User: What surface of the target does the binder cover?

Reply: It covers a helix and an exposed strand of anthranilate phosphoribosyltransferase from Halobacteria. The binder's third strand pairs with the target strand, while its fourth, fifth and sixth strands lie against the helix. The structures and all binding effects here come from computation, without any experiment.

User: These are the sequences.

Target: MTDAYVHISAESTSVLHAAREVAEIEEVTSAHVVTGEYDVIAQIELDNPDGLPHVVAEKIQNAPPVEGTMTSVAYEAE

Starting binder: PNEQKETFEVEGKTIELTVSTSIEEIDNGKRFLVDAEVRSDDVRNHAAVATKFELDGNTVTLELGVVIKVDGDYYSKTLTVEIELN

This is the structural model for those sequences.
């Protein structure tokens, strides 16, 4: 299982709306409004990580208030 | 942090990819955070995501999936990036 964290920029007057729209996406397990450089952080879980860039580009970025994304993926090694 | 930038063209659009990895010490190992971002003046919908990670000695090998929307159609590209840790 791959944990991906999508950092989302939205129009300044629409941040709460962006979080609600993103949270309704099936692959998104959580979305939270944050402070700092980005406006929303969303968590995506997929069995096949090859689908991650499609979820971001086709679903998250298609939500009308979303203006940009940066995606972080974590890997653990010993 | 270890960072790489690449510039390429897709369907006549200039695309800048930034990939970086940072290392966190955790209880009994290391956590690698891989950040990927696409920037373009001409493309609104885009994403870059690390989809595979391999560590061999000090070399991290990443496979990145890039998707962009041009004129209503989505295009995908897979890139392989190697990052030497130090």
């Amino acid at each position: 299982m791959t944990d991906a964290y999508v950092h989302i920029s939205a129009e300044s007057t629409s941040v709460l709306h962006a979080a609600r729209e993103v949270a309704e996406i099936e692959e998104v397990t959580s979305a939270h409004v944050v402070t700092g450089e980005y406006d929303v952080i969303a968590q995506i879980e997929l069995d096949n990580p090859d689908g991650l860039p499609h979820v971001v580009a086709e679903k998250i970025q298609n939500a009308p208030p979303v203006e940009g994304t940066m995606t972080s993926v974590a890997y653990e090694a010993e | 942090p270890n960072e790489q930038k690449e510039t390429f063209e897709v369907e006549g659009k200039t695309i800048e990819l930034t990939v970086s990895t940072s290392i966190e010490e955790i209880d009994n190992g290391k956590r690698f955070l891989v950040d990927a971002e696409v920037r373009s003046d001409d493309v609104r919908n885009h994403a870059a995501v690390a989809t595979k990670f391999e560590l061999d000695g000090n070399t991290v090998t990443l496979e990145l999936g890039v998707v962009i929307k041009v004129d209503g159609d989505y295009y995908s590209k897979t890139l392989t990036v190697e990052i030497e840790l130090n």

What does F32V do?

Reply: F32V leaves predicted binding unchanged, so the starting design remains the incumbent, the best so far. On the third strand, binder Phe32 makes a backbone hydrogen bond with target Tyr75 and rests against target Ala77. Valine loses the Ala77 contact but keeps the bond, which needs no particular side chain.

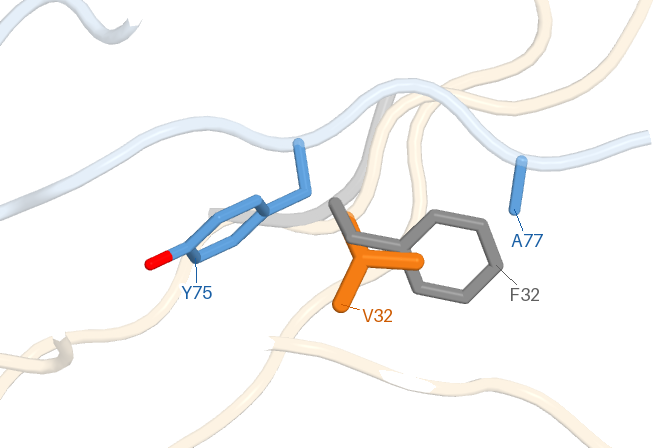
F32V near target Tyr75 and Ala77, with the old side chain gray, the new one orange and target residues blue. Dashes in these pictures mark polar contacts in a single prediction; the text goes by what most predictions agree on, which may be fewer bonds.

User: And G29T+F32E?

Reply: This mutant ranks level with the incumbent. Binder loop residue Gly29 only grazes target Ala77 and Glu78, and threonine makes no lasting contact. Glu32 preserves the backbone bond to target Tyr75, so even a charge seems tolerable there.

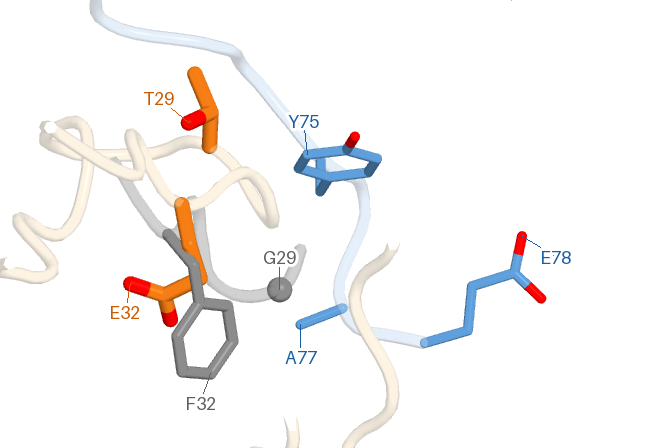
G29T+F32E with target Tyr75, Ala77 and Glu78.

User: What about N45H?

Reply: N45H is a predicted loss. From a binder loop, Asn45 hydrogen-bonds to target Asn62 and the backbone of target Ala57. Histidine still reaches Asn62 but trades the Ala57 bond for one to the target's Gln61 backbone. The compact amide probably fits this end of the helix better than a ring.

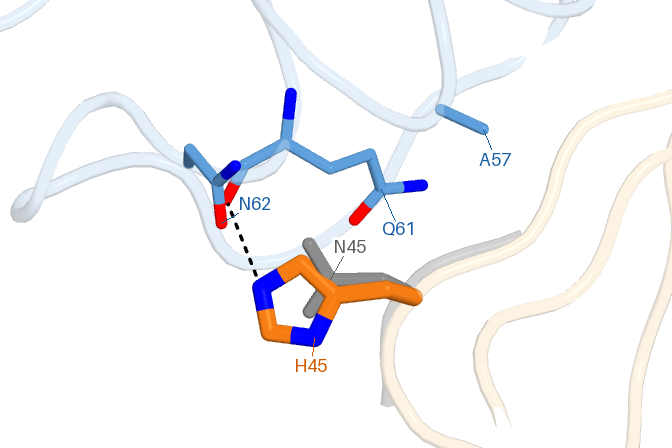
N45H with target Ala57, Gln61 and Asn62.

User: How does I26H+V49Y fare?

Reply: It ranks far worse. In the incumbent, binder Ile26 touches target Glu76 from the second strand, and Val49, on the fourth, nestles among target Leu52, Pro53 and Thr71. The mutant cannot be placed reliably on the target, so its contacts are unknown. Tyrosine may overfill valine's space, though neither edit is isolated.

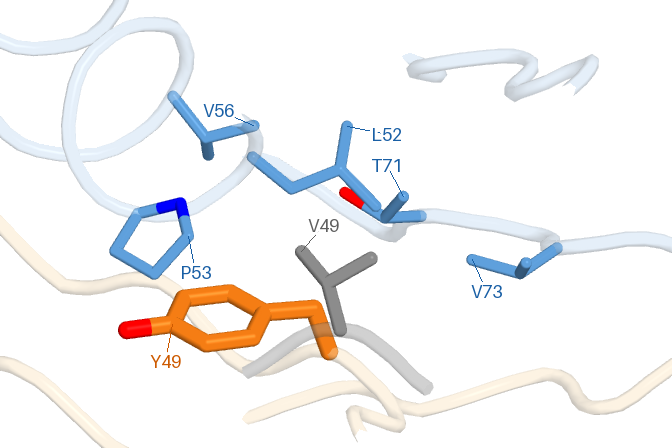
The V49Y edit with target Leu52, Pro53, Val56, Thr71 and Val73.

User: What happens with F32Y?

Reply: Predicted binding holds steady. Like phenylalanine, binder Tyr32 bonds to target Tyr75 through its backbone and leans on target Ala77. The added hydroxyl finds no partner on the target.

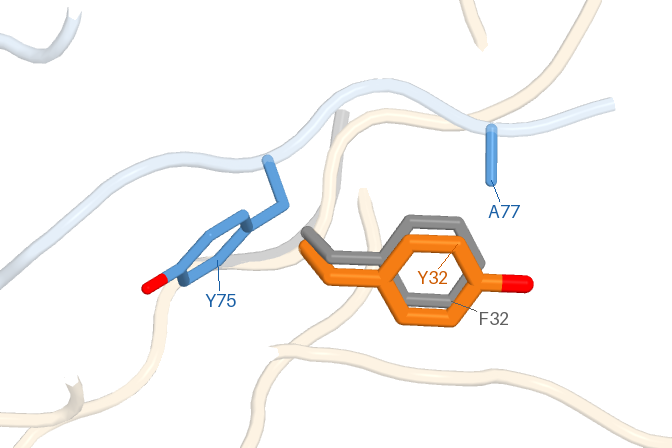
F32Y with target Tyr75 and Ala77.

User: And Y74W?

Reply: Y74W is predicted to diminish binding. Binder Tyr74, on the sixth strand, lies against target Glu58 and hydrogen-bonds to target Asn62. Tryptophan adds contact with target Ala57 but drops that bond, and binder Asn45 slips off target Gln61. Since F32Y loses the same bond at no cost, the bulkier ring may be the greater problem.

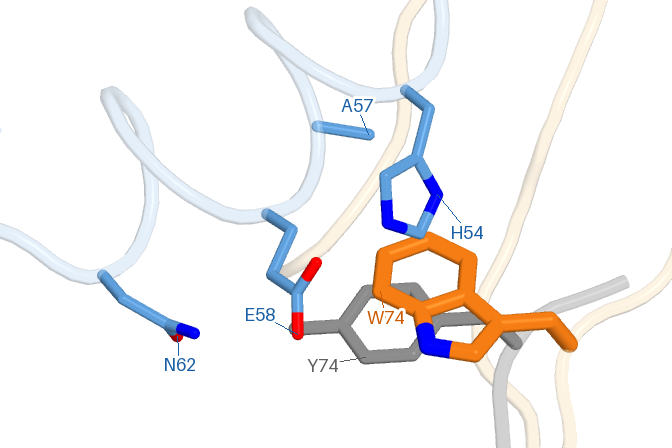
Y74W with target His54, Ala57, Glu58 and Asn62.

User: What does F32Y+D35S give?

Reply: A predicted gain, and this mutant becomes the incumbent. Binder Tyr32 retains phenylalanine's contacts. Further along the strand, binder Asp35 touches target Met70 and hydrogen-bonds to target Ser72; serine does both and also nestles against Ser72. F32Y alone is neutral, which points to D35S or the combination. A small, uncharged hydroxyl may be easier to bury here than a carboxylate.

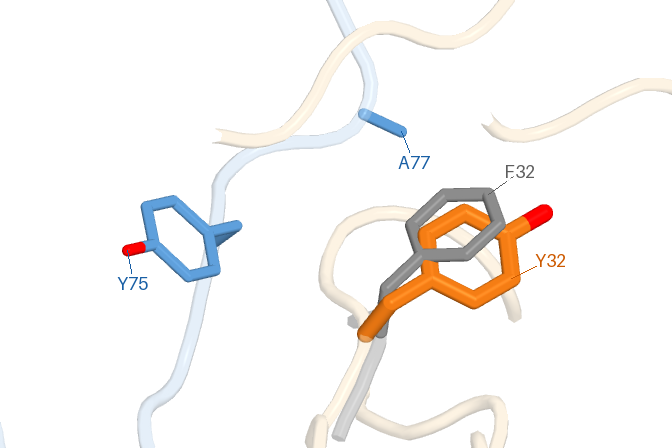
The F32Y edit with target Tyr75 and Ala77.

User: What about V34Q?

Reply: Predicted binding is weaker than the new incumbent's. Binder Gln34 keeps valine's backbone pairing with target Val73 and adds contact with target Tyr75. However, binder Ala50 loses its backbone bond to Tyr75, and binder Ser35 sits less closely against target Ser72. Branched, nonpolar valine probably supports the paired strands better.

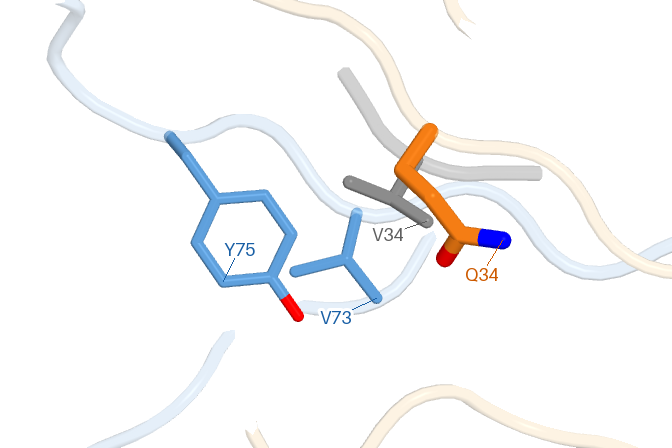
V34Q with target Val73 and Tyr75.

User: And K30Q?

Reply: K30Q makes no real difference to the ranking. Binder residue 30, at the start of the third strand, pairs with target Ala77 through its backbone either way, so lysine's charge appears dispensable.

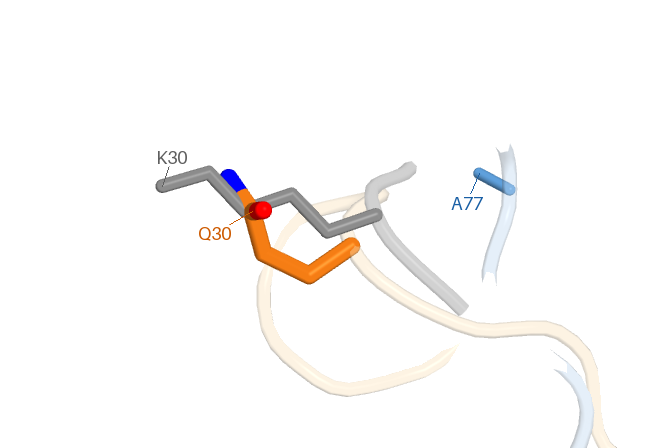
K30Q with target Ala77.

User: How does V49W+A50L do?

Reply: It is a large predicted loss. Binder Trp49 still meets target Leu52 and Pro53 but loses valine's contact with Thr71. Binder Leu50 touches target Val73 and Tyr75 but forfeits alanine's backbone bond to Tyr75. Binder Ala47 and Val67 also leave target Pro53, suggesting that the added bulk pries the sheet from the helix. Either edit could be responsible.

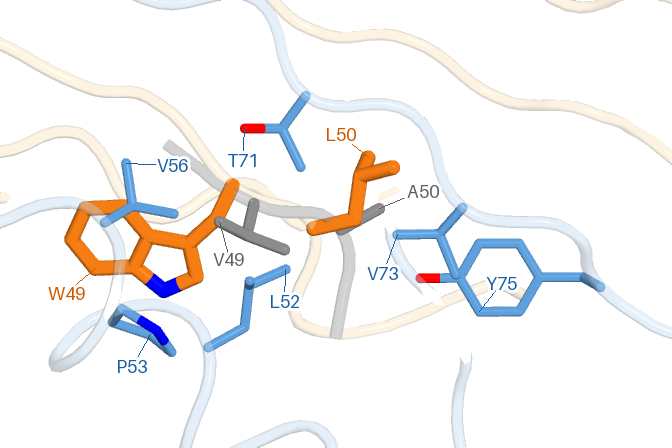
V49W+A50L with target Leu52, Pro53, Val56, Thr71, Val73 and Tyr75.

User: What about K30R+R31K?

Reply: The swap ranks alongside the incumbent. Binder Arg30 maintains the backbone bond to target Ala77. Binder Arg31 touches target Tyr75 and Glu76, whereas lysine touches only Glu76, still offering a positive charge beside that acid.

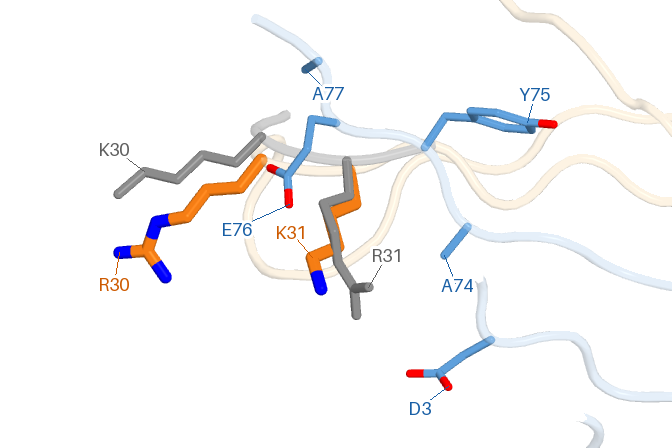
K30R+R31K with target Asp3, Ala74, Tyr75, Glu76 and Ala77.

User: And S76N?

Reply: Predicted binding stays about the same. Binder Ser76, on the sixth strand, just brushes target His54, and asparagine has no consistent contact, so this position seems peripheral.

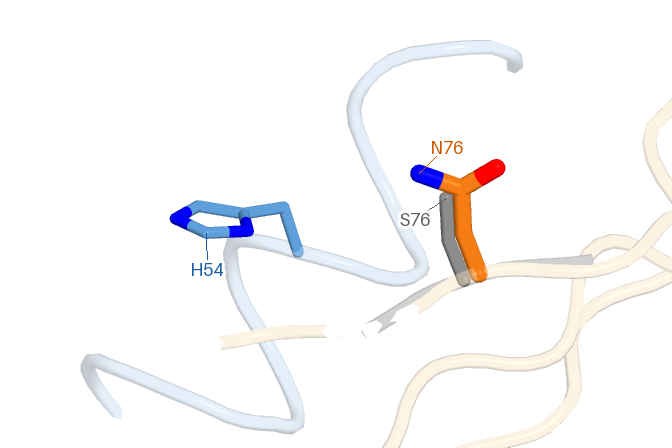
S76N with target His54.

User: What does H46K do?

Reply: H46K is predicted to boost binding, making this mutant the incumbent. Binder residue 46 opens the fourth strand, and its backbone bonds to target Gln61 with either side chain. The changes lie elsewhere: binder Arg44 gains hydrogen bonds to the backbone of target Gln61 and Ala63, and binder Val34 regains target Tyr75, while binder Tyr74 loses its bond to target Asn62. Flexible lysine may let the neighboring loop settle, though its own contacts don't explain the gain.

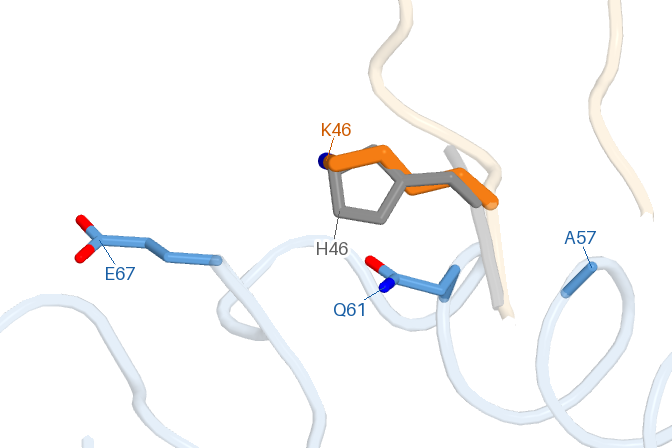
H46K with target Ala57, Gln61 and Glu67.

User: What about I23V+R44K?

Reply: It ranks no better or worse. Binder residue 23, on the second strand, stays clear of the target either way. In the binder loop, Arg44 hydrogen-bonds to the backbone of target Gln61, Ala63, Pro64 and Val66. Lysine keeps only Gln61 and Val66, but its positive tip should likewise suit carbonyls exposed where the helix ends.

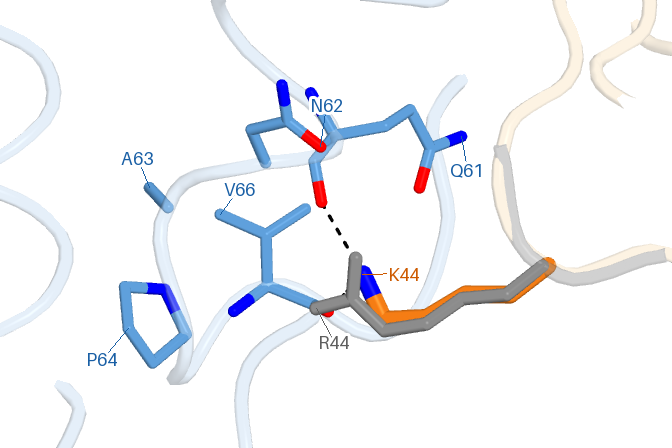
The R44K edit with target Gln61, Asn62, Ala63, Pro64 and Val66.

User: And F53W?

Reply: There is no clear predicted change. On the binder's fourth strand, either ring lies against target Tyr75. Tryptophan adds a hydrogen bond to the target's Glu76 backbone, but binder Arg31 loses touch with Tyr75, perhaps offsetting it.

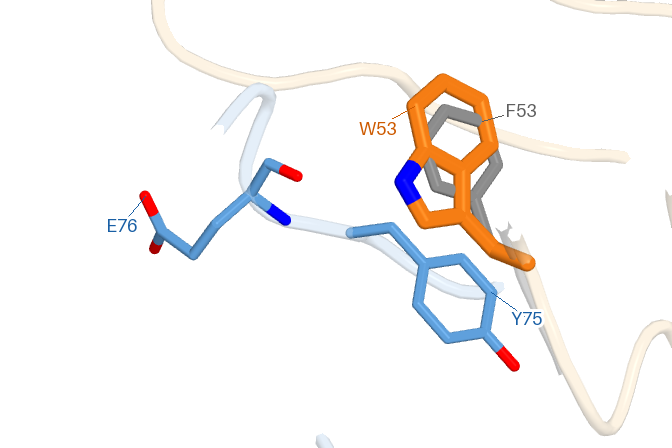
F53W with target Tyr75 and Glu76.

User: How does I26L+R44K fare?

Reply: Predicted binding matches the incumbent's. Binder Ile26 has no persistent target contact in this background, nor does leucine. Binder Lys44 again bonds to the backbone of target Gln61 and Val66, which appears sufficient.

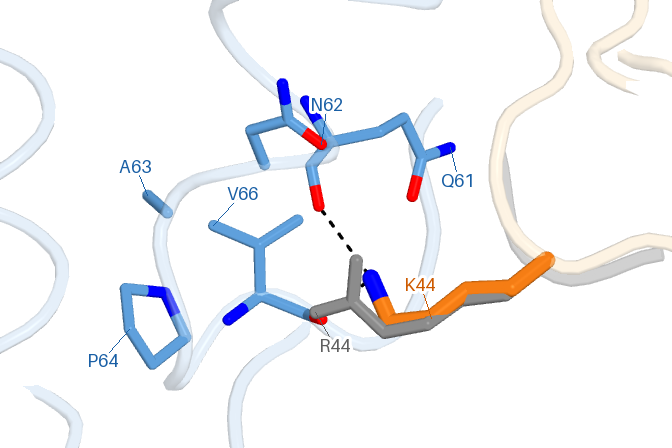
The R44K edit with target Gln61, Asn62, Ala63, Pro64 and Val66.

User: Which design is best overall?

Reply: The one carrying F32Y+D35S+H46K. It ranks far better than the start, and its interface is modelled with confidence.

Final binder: PNEQKETFEVEGKTIELTVSTSIEEIDNGKRYLVSAEVRSDDVRNKAAVATKFELDGNTVTLELGVVIKVDGDYYSKTLTVEIELN

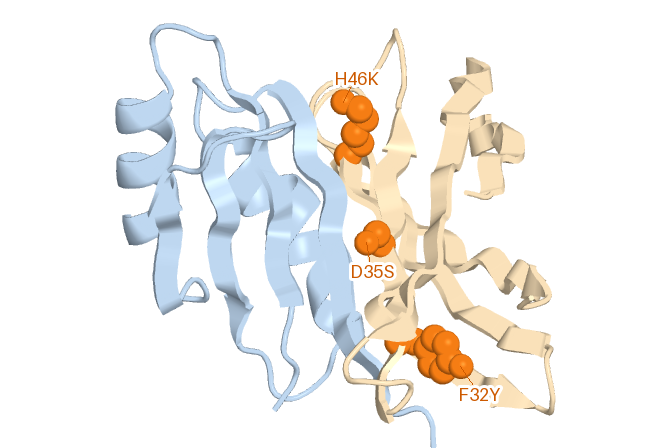
The final complex, with the target pale blue, the binder pale orange and side chains that differ from the start as orange spheres.

User: So what does this target want from a binder?

Reply: The predictions favor a strand whose backbone, at binder positions 30, 32, 34 and 36, pairs with target Ala77, Tyr75, Val73 and Thr71. Side chains at 30 and 32 can vary, but valine is preferred to glutamine at 34. Serine at 35, seen alongside Tyr32, suits target Met70 and Ser72, and an aromatic ring at binder 53 covers target Tyr75.

Against the helix, they favor compact nonpolar residues, binder Ala47, Val49 and Val67, around target Pro53, with tyrosine at binder 74. At the helix's end, they favor arginine or lysine at binder 44, asparagine at 45 and lysine at 46.

The main thing to avoid is extra bulk facing the helix. Both mutants with a large ring at binder 49 rank far worse, although each carries a second edit, and histidine at 45 and tryptophan at 74 are each predicted to weaken binding.